# Reading an Interface Change by Change: A Minibinder on an AbrB-Family Domain

The target is a bacterial AbrB/MazE/SpoVT family DNA-binding domain-containing protein; domains of this family are best known from proteins that regulate transcription. The binder is an 89-residue minibinder. All structures here, and all gains, losses and ties, are computed estimates, not measurements.

Target sequence: MKNEFEDDLIIVPVPPLVAVLLNLEKKKGSSLTEGEVLEARDNAVCIALPKGVCDAIAESRGYNDIDPERAWEEWVEIRSSLQAGSDS

Starting binder sequence: DEYIIERAIRELRRRGANLYIERIVEEGNIIEVDLRIERDGENKYLTVILRKDEFGVYKATSKGLDTRDPENFKIKRIIYLYLLKGLNQ

A model of the two together, with the target as the first chain:
């Protein structure tokens, strides 16, 4: 893992916000509201990581996390994609 | 380090916000930083809680700022960045 020369530190939630939201929706048993999504984002535990480390983790995991600055928009897109797949 | 806080102050000033440290309390693996953010003649308050885990890595949470406001959210992430950068170096 290379983390020297970290002028490009970024703030990331741990665990990934998408995982937190999926779990919250499962526990709630219904769709999350915008307020609930933003609350989960705002309560997230965050660390600072070099961007290259974040990219490597995302590549190893096989997906990118939701952008916290667009959390509701990206969550709605994910939820719509899951619903479209289940209509069949 | 106080130099790391000064960089946060400078970055927020570029965004039209003045950052003031009201209190720092350190107990064990926990640092609590009470901040006042002045913008457009208004004062807003943020408490950042920094916890060192078993691997020696500080993680951040916070309370007090309404981050449903996108600009407040950006300000919070800038504050997180500079505090965590200073602590984890």
């Amino acid at each position: 893992m290379k983390n020297e020369f970290e002028d490009d530190l970024i703030i990331v939630p741990v665990p990934p916000l998408v995982a937190v939201l999926l779990n919250l929706e499962k526990k709630k048993g219904s769709s999350l509201t915008e307020g609930e999504v933003l609350e989960a984002r705002d309560n997230a535990v965050c660390i600072a990581l070099p961007k290259g480390v974040c990219d490597a983790i995302a590549e190893s995991r096989g997906y990118n996390d939701i952008d916290p600055e667009r959390a509701w928009e990206e969550w709605v897109e994910i939820r719509s994609s899951l619903q479209a797949g289940s209509d069949s | 380090d106080e130099y790391i806080i000064e960089r946060a102050i400078r970055e927020l000033r570029r965004r039209g916000a003045n950052l003031y440290i009201e209190r720092i309390v350190e107990e064990g693996n926990i640092i609590e930083v009470d901040l006042r953010i002045e913008r457009d003649g208004e004062n807003k308050y943020l408490t950042v809680i920094l916890r060192k885990d078993e691997f020696g890595v500080y993680k951040a949470t916070s309370k007090g700022l309404d981050t449903r406001d996108p600009e407040n959210f950006k300000i919070k992430r800038i504050i997180y960045l500079y505090l965590l950068k200073g602590l984890n170096q």

The starting design meets the target with strand 4, the loop after it, and helix 2. On strand 4, K59 lies against the target's V45 and I47, T61 covers V45, and A60 forms a backbone-to-backbone H-bond with C46. In the loop, T67 H-bonds to R41 through its backbone and also to D42, while R68 rests on L38. Along helix 2, F73 covers R41, P68 and E69. The side chains of K76 and R77 H-bond to the backbones of D42 and I11, and R77 also lies against I11 and P68. Farther along, Y80 sits on I11 and C46, L81 on L9 and I11, L84 on I47 and A48, and K85 on L9.

Each mutant below carries several changes to the parent sequence, the best design so far. Try guessing each answer before reading it.

## Helix 2 and the strand 4 edge

With respect to the target, is the Y58H, F73H, K85Y mutant predicted to improve on the parent sequence? No, it is predicted to be a large step backward, so the parent stays. H73 still touches the target's R41 and P68 but loses E69. H58 only grazes C46 and I47, much as Y58 grazed I47, and Y85 keeps L9. Even a new salt bridge from the binder's R7 to the target's D8 doesn't compensate. Histidine is smaller and more polar than phenylalanine, which may weaken this patch, though the three changes can't be separated.

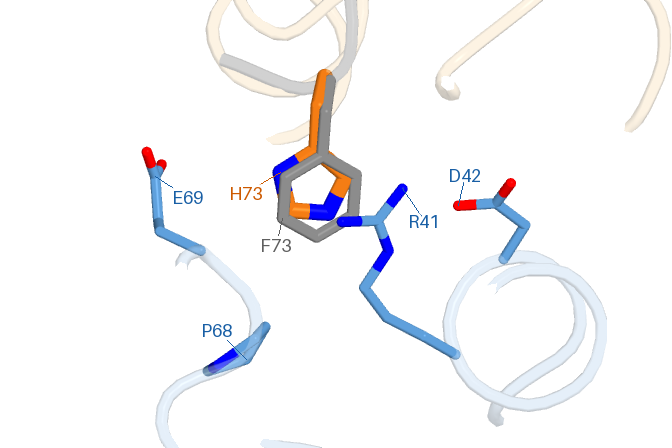
Close-up of F73H near the target's R41, D42, P68 and E69, with the old side chain gray, the new one orange and target residues blue. These views use one predicted model apiece and draw its polar contacts as dashes; the discussion ignores those that don't recur across predictions.

Could K59I, R68D, Y80I and L81V together boost binding to the target? No, they likely reduce it greatly, and the parent is kept. In the parent, K59 covers V45 and I47, R68 rests on L38, Y80 on I11 and C46, and L81 on L9 and I11. For the mutant, the model finds no placement it can trust, so the new contacts are unknown. One plausible factor is that isoleucine lacks the broad aromatic ring Y80 lays over I11 and C46.

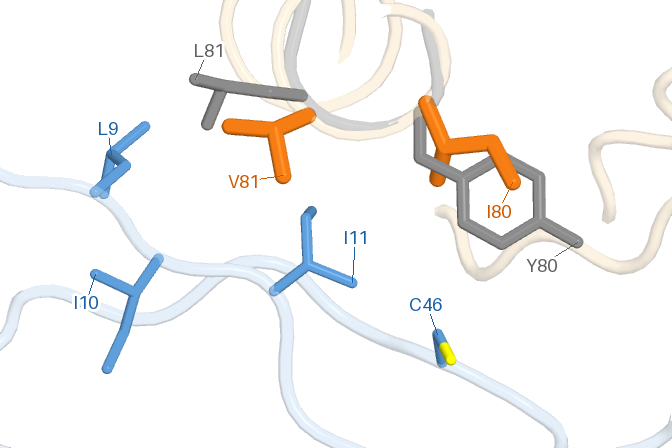
Close-up of Y80I and L81V, laid onto the parent's pose, near the target's L9, I10, I11 and C46.

Can the A60I, R77K, Y80V mutant out-bind the parent sequence? No, it is predicted to fall far short, and nothing carries forward. A60 pairs backbone to backbone with the target's C46, R77 reaches I11 and P68, and Y80 covers I11 and C46. The mutant's position on the target is too uncertain to read. Isoleucine is much bulkier than alanine, so crowding at position 60 may contribute.

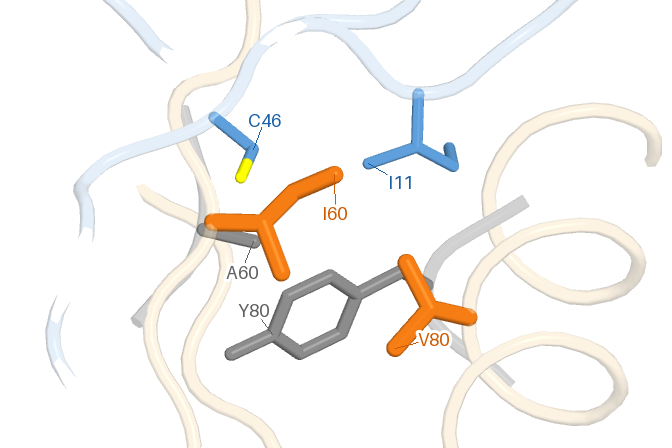
Close-up of A60I and Y80V near the target's I11 and C46.

Does predicted binding rise after F73M, Y80I and L81M? No, it falls sharply, and the parent remains. Here the contacts can be followed. M73 keeps R41 and P68 but drops E69, I80 keeps I11 but drops C46, and M81 holds both L9 and I11. K76 loses its H-bond to the backbone of D42, while T67 gains an H-bond to R41 and lies against D42. Two aromatic rings are gone, and the flexible or smaller replacements probably cover less of the target.

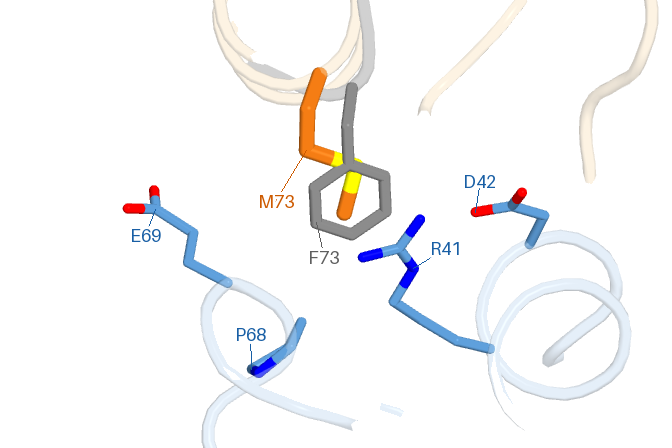
Close-up of F73M near the target's R41, D42, P68 and E69.

## Where the loop meets helix 2

Verdict on F73D, K76I and R77N? Detrimental, by a wide margin in the predictions, so the parent is unchanged. These three positions normally cover R41, P68 and E69, H-bond to the backbone of D42, and reach I11. The model can't say with confidence where this mutant sits. A small, charged aspartate can't replace the nonpolar ring of F73, which is a likely part of the problem.

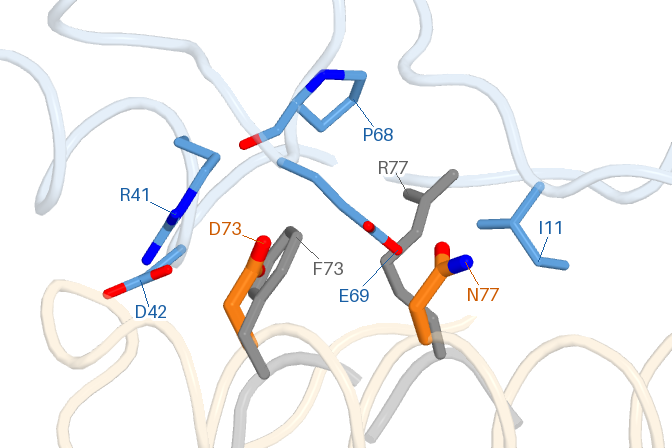
Close-up of F73D and R77N, laid onto the parent's pose, near the target's I11, R41, D42, P68 and E69.

With respect to the target, is the T67P, R77H, L84P mutant predicted to be an improvement? No, it is a marked step backward on the computed ranking, and the parent stands. T67 H-bonds to R41 and D42, R77 contacts I11 and P68, and L84 lies on I47 and A48. No dependable pose emerges for the mutant. Proline tends to disrupt helices, so P84 may disturb helix 2 itself, but the other two changes could matter as much.

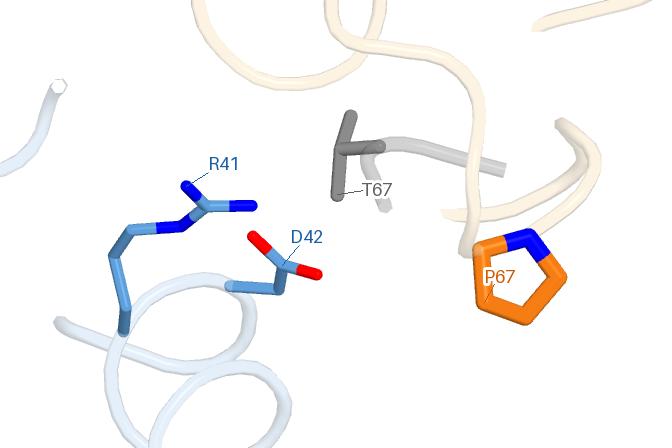
Close-up of T67P, laid onto the parent's pose, near the target's R41 and D42.

Could K76Y, R77W and K85G boost the binder's hold on the target? No, they likely weaken it severely, and none is kept. The parent uses K76 to H-bond to the backbone of D42, R77 to reach I11 and P68, and K85 to cover L9. The mutant's contacts can't be read reliably. Glycine has no side chain to lay over L9, which may be one cost among several.

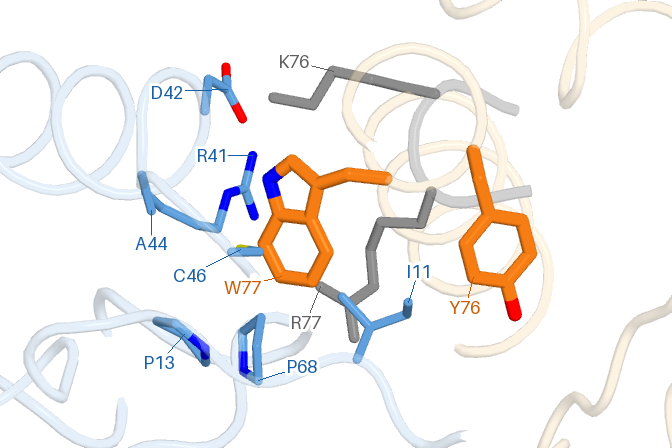
Close-up of K76Y and R77W near the target's I11, P13, R41, D42, A44, C46 and P68.

Can the A60V, R68D, F73K mutant out-bind the parent sequence? No, the prediction puts it far behind, and the parent continues. Lost from view are A60's backbone pairing with C46, R68's contact with L38, and F73's cover over R41, P68 and E69, because the modelled pose isn't trustworthy. Aspartate is much shorter than arginine, so it probably reaches L38 less well.

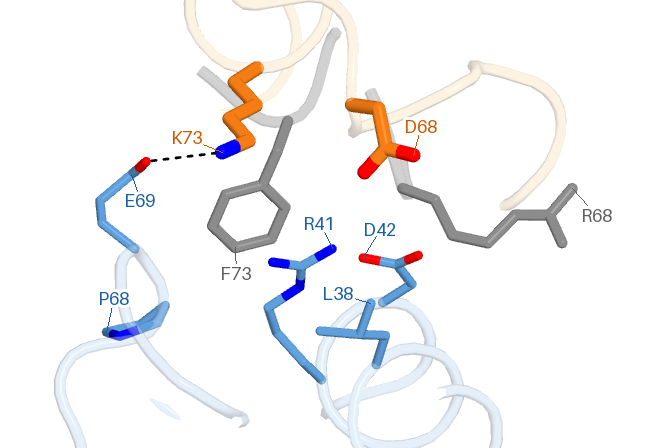
Close-up of R68D and F73K near the target's L38, R41, D42, P68 and E69.

Does predicted binding rise after R68Q, R77Y and L84S? No, it drops steeply, and the parent is retained. R68 rests on L38, R77 on I11 and P68, and L84 on I47 and A48. What replaces those contacts is unclear, since the model doesn't commit to an arrangement. Serine is small and polar, likely a poor match for the nonpolar I47 and A48 that leucine covers.

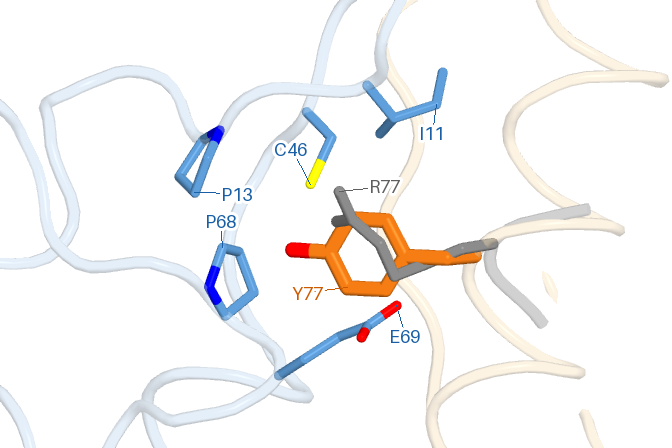
Close-up of R77Y near the target's I11, P13, C46, P68 and E69.

## Strand 4 and helix 2 together

Verdict on T61S, F73L, Y80L and L81V? Detrimental, and heavily so in the predictions; the parent holds. L73 keeps only E69, L80 keeps I11 but not C46, and S61 merely brushes N43, A44 and V45. V81 still covers L9 and I11. The unchanged R77 loses its H-bond to the backbone of I11. New contacts from T67 to R41 and D42, and from Y82 to F5, don't rescue the result. As leucines, positions 73 and 80 both lose aromatic surface, a probable contributor.

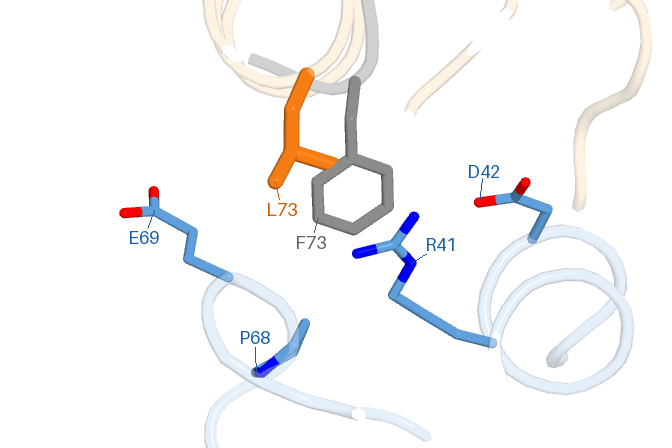
Close-up of F73L near the target's R41, D42, P68 and E69.

With respect to the target, is the K59V, T61W, T67A mutant predicted to beat the parent sequence? No, it is a large step backward by prediction, and the parent stays. The whole binder shifts. V59 takes over the backbone pairing with C46 that A60 made, and W61 only skims N43. A67 keeps its backbone H-bond to R41 and touches D42, but the H-bond to D42 is gone. K76 loses D42 and Y80 loses C46. There are gains too: Y58 reaches V45 and I47, and R77 forms a salt bridge with E69. Tryptophan's bulk at 61 may help push the strand out of place.

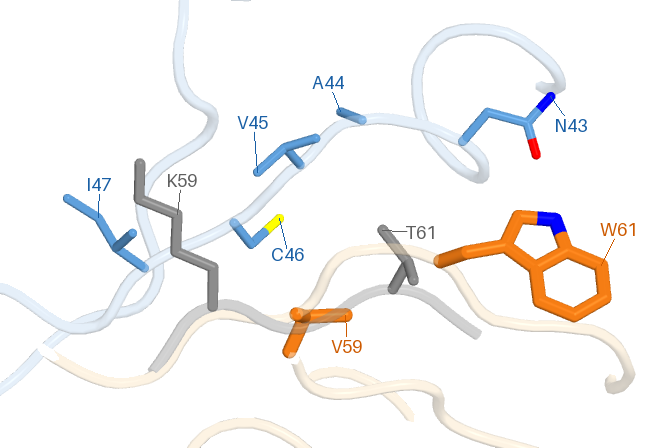
Close-up of K59V and T61W near the target's N43, A44, V45, C46 and I47.

Could V57I, R77L and K85R boost binding to the target? Yes, they likely do, by a clear step, and all three join the parent sequence. L77 gives up the H-bond to the backbone of I11 and the contact with P68, but lies against I11 and E69. R85 covers L9 as K85 did, and position 57 has no steady contact before or after. A compact, nonpolar leucine may suit I11 well, though the three changes arrive together.

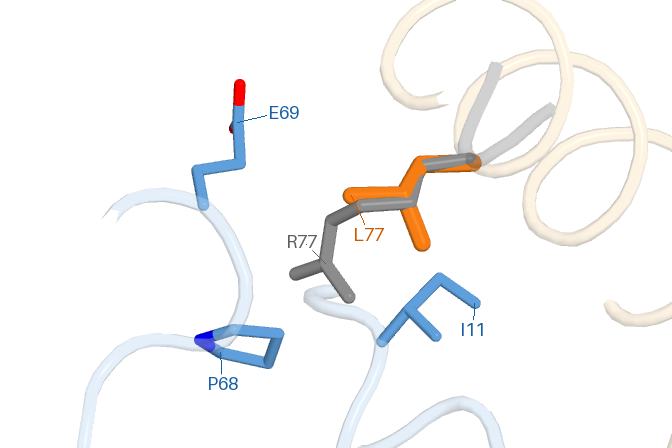
Close-up of R77L near the target's I11, P68 and E69.

Can the A60W, F73M, R85Y mutant out-bind this new parent? No, it is expected to fall far short, and the parent is unchanged. A60 pairs with C46, F73 covers R41, P68 and E69, and R85 lies on L9. The mutant has no pose firm enough to compare. Tryptophan is far larger than alanine and may crowd the close strand pairing at position 60.

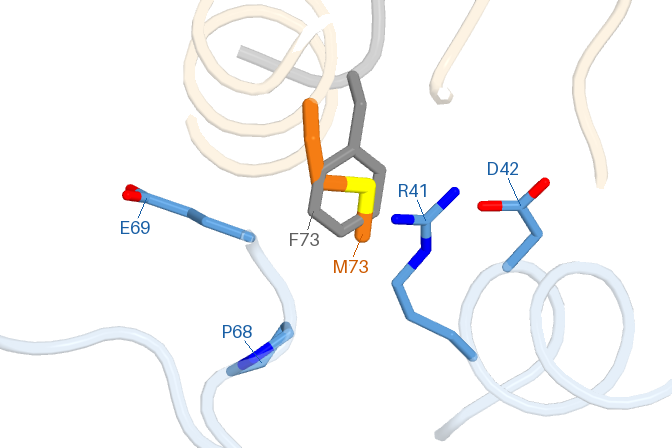
Close-up of F73M near the target's R41, D42, P68 and E69.

## Helix 1 and the length of helix 2

Does predicted binding rise after R7L, F73M and L77H? No, it falls by a wide margin, and none is adopted. In the parent, R7 on helix 1 lies against the target's F5; L7 has no steady contact. M73 keeps R41 and P68 but loses E69, H77 trades E69 for P68 while holding I11, and K76 loses its H-bond to the backbone of D42. Histidine is more polar than leucine, which may suit I11 less.

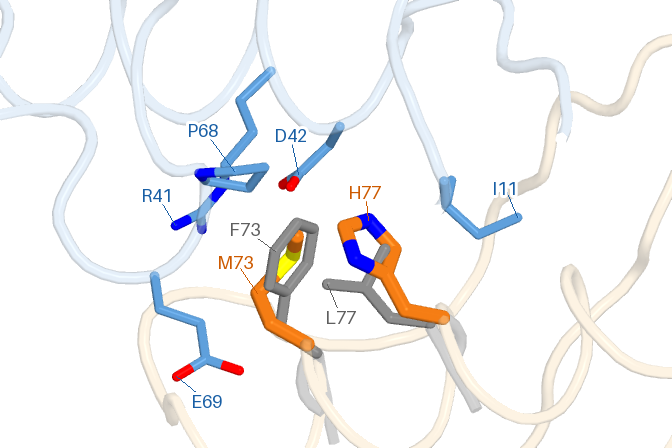
Close-up of F73M and L77H near the target's I11, R41, D42, P68 and E69.

Verdict on I4S, K59R, Y80S and L84V? Detrimental, with a large predicted loss, so the parent remains. I4 has no steady target contact, but K59 covers V45 and I47, Y80 covers I11 and C46, and L84 covers I47 and A48. The mutant's placement is left unresolved. Serine is far too small to fill in for tyrosine's ring, one likely weakness here.

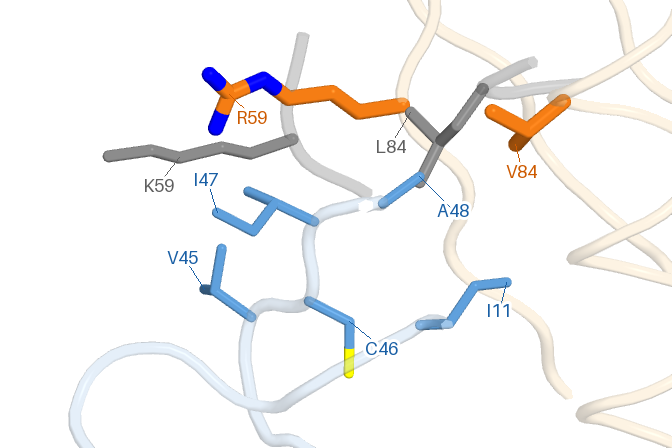
Close-up of K59R and L84V near the target's I11, V45, C46, I47 and A48.

With respect to the target, is the I30V, K74R, I78R mutant predicted to be an improvement? Yes, a clear one, and all three changes carry forward. K74 only grazes the target's E69, while R74 forms a salt bridge with it. Positions 30 and 78 have no steady target contact in either version. The attraction between opposite charges at 74 and E69 is a reasonable partial explanation, but it isn't tested alone.

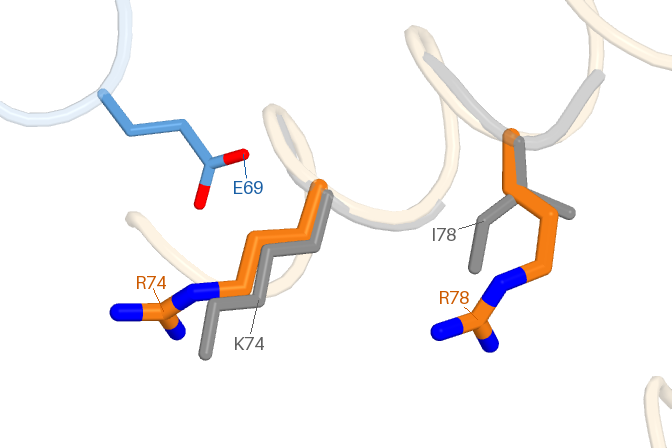
Close-up of K74R and I78R near the target's E69.

Could D1S, I5V, E38I and K44L boost binding to the target? Yes, they likely do, again by a clear step, and all four enter the parent sequence. None of these positions has a steady target contact before or after, so the contacts don't explain the gain.

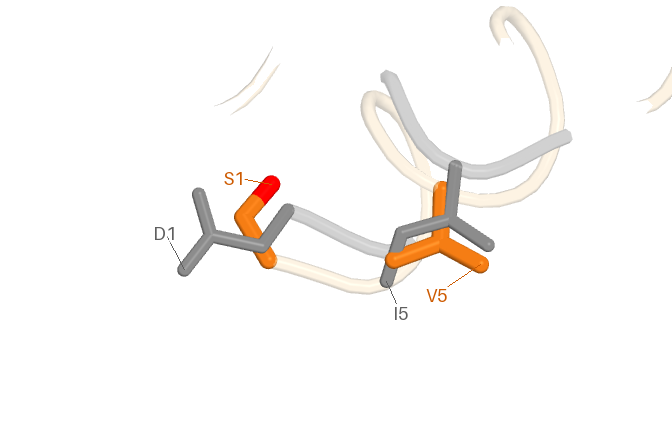
Close-up of D1S and I5V, with no target residue close enough to be drawn.

Can the A60I, F73V, K76D, L81Q mutant out-bind the parent sequence? No, it is predicted to land far behind, and the parent is kept. A60 pairs with C46, F73 covers R41, P68 and E69, K76 H-bonds to the backbone of D42, and L81 now touches F5 as well as L9 and I11. The mutant yields no reliable pose. Aspartate at 76 puts a negative charge near the target's acidic D42, a likely source of repulsion.

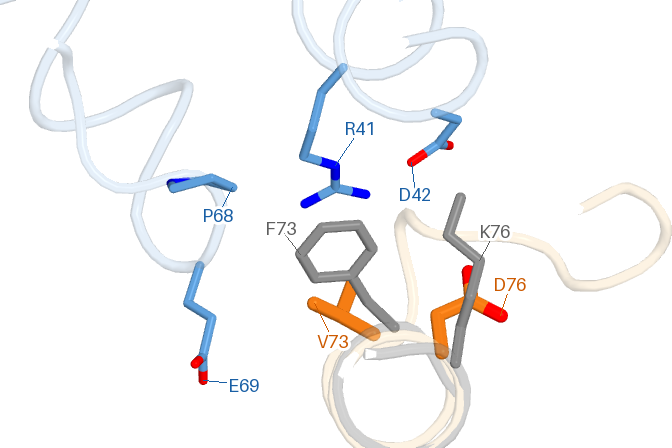
Close-up of F73V and K76D, laid onto the parent's pose, near the target's R41, D42, P68 and E69.

The best design is therefore the starting sequence plus V57I, R77L, K85R, I30V, K74R, I78R, D1S, I5V, E38I and K44L. It is predicted to be far better than the start, with a confidently modelled interface.

Final binder sequence: SEYIVERAIRELRRRGANLYIERIVEEGNVIEVDLRIIRDGENLYLTVILRKDEFGIYKATSKGLDTRDPENFRIKLRIYLYLLRGLNQ

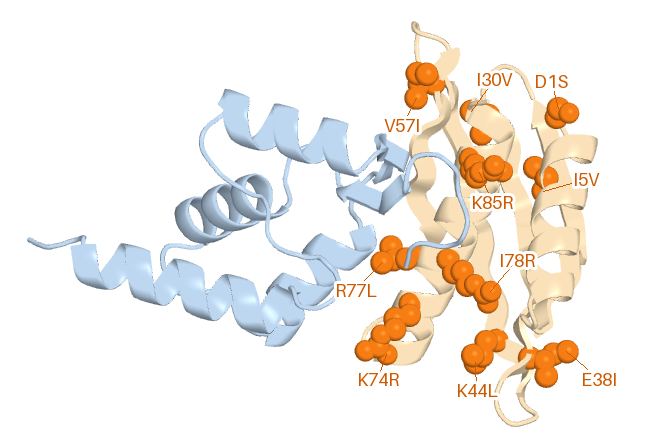
The whole final complex, with the target pale blue, the binder pale orange and the side chains that differ from the start shown as orange spheres.

## What this target wants from a binder

The predictions favor a nonpolar, partly aromatic helix 2. F73 covers R41, P68 and E69, and Y80 covers I11 and C46; every mutant that replaces either ring fares far worse, always alongside other changes. L81, against F5, L9 and I11, and L84, against I47 and A48, also look best left as leucine. At 81, even valine and methionine sit in losing sets while keeping their contacts, so contact alone isn't the whole story.

At 77, leucine belongs to a winning set, while lysine, asparagine, histidine, tryptophan and tyrosine appear only in losing ones. Positive charge is favored at 74, beside E69, and at 76, where lysine H-bonds to the backbone of D42. Arginine at 85 is favored over lysine only as part of a set.

On strand 4, the predictions favor keeping A60 small for its backbone pairing with C46, with K59 and T61 beside V45. In the loop, they favor T67 for its H-bonds to R41 and D42, and a long R68 over L38.

What to avoid, then, is bulk at 60, loss of the rings at 73 and 80, proline at 67 or 84, and acidic residues at 68, 73 or 76. These remain leanings, because no change was tried alone.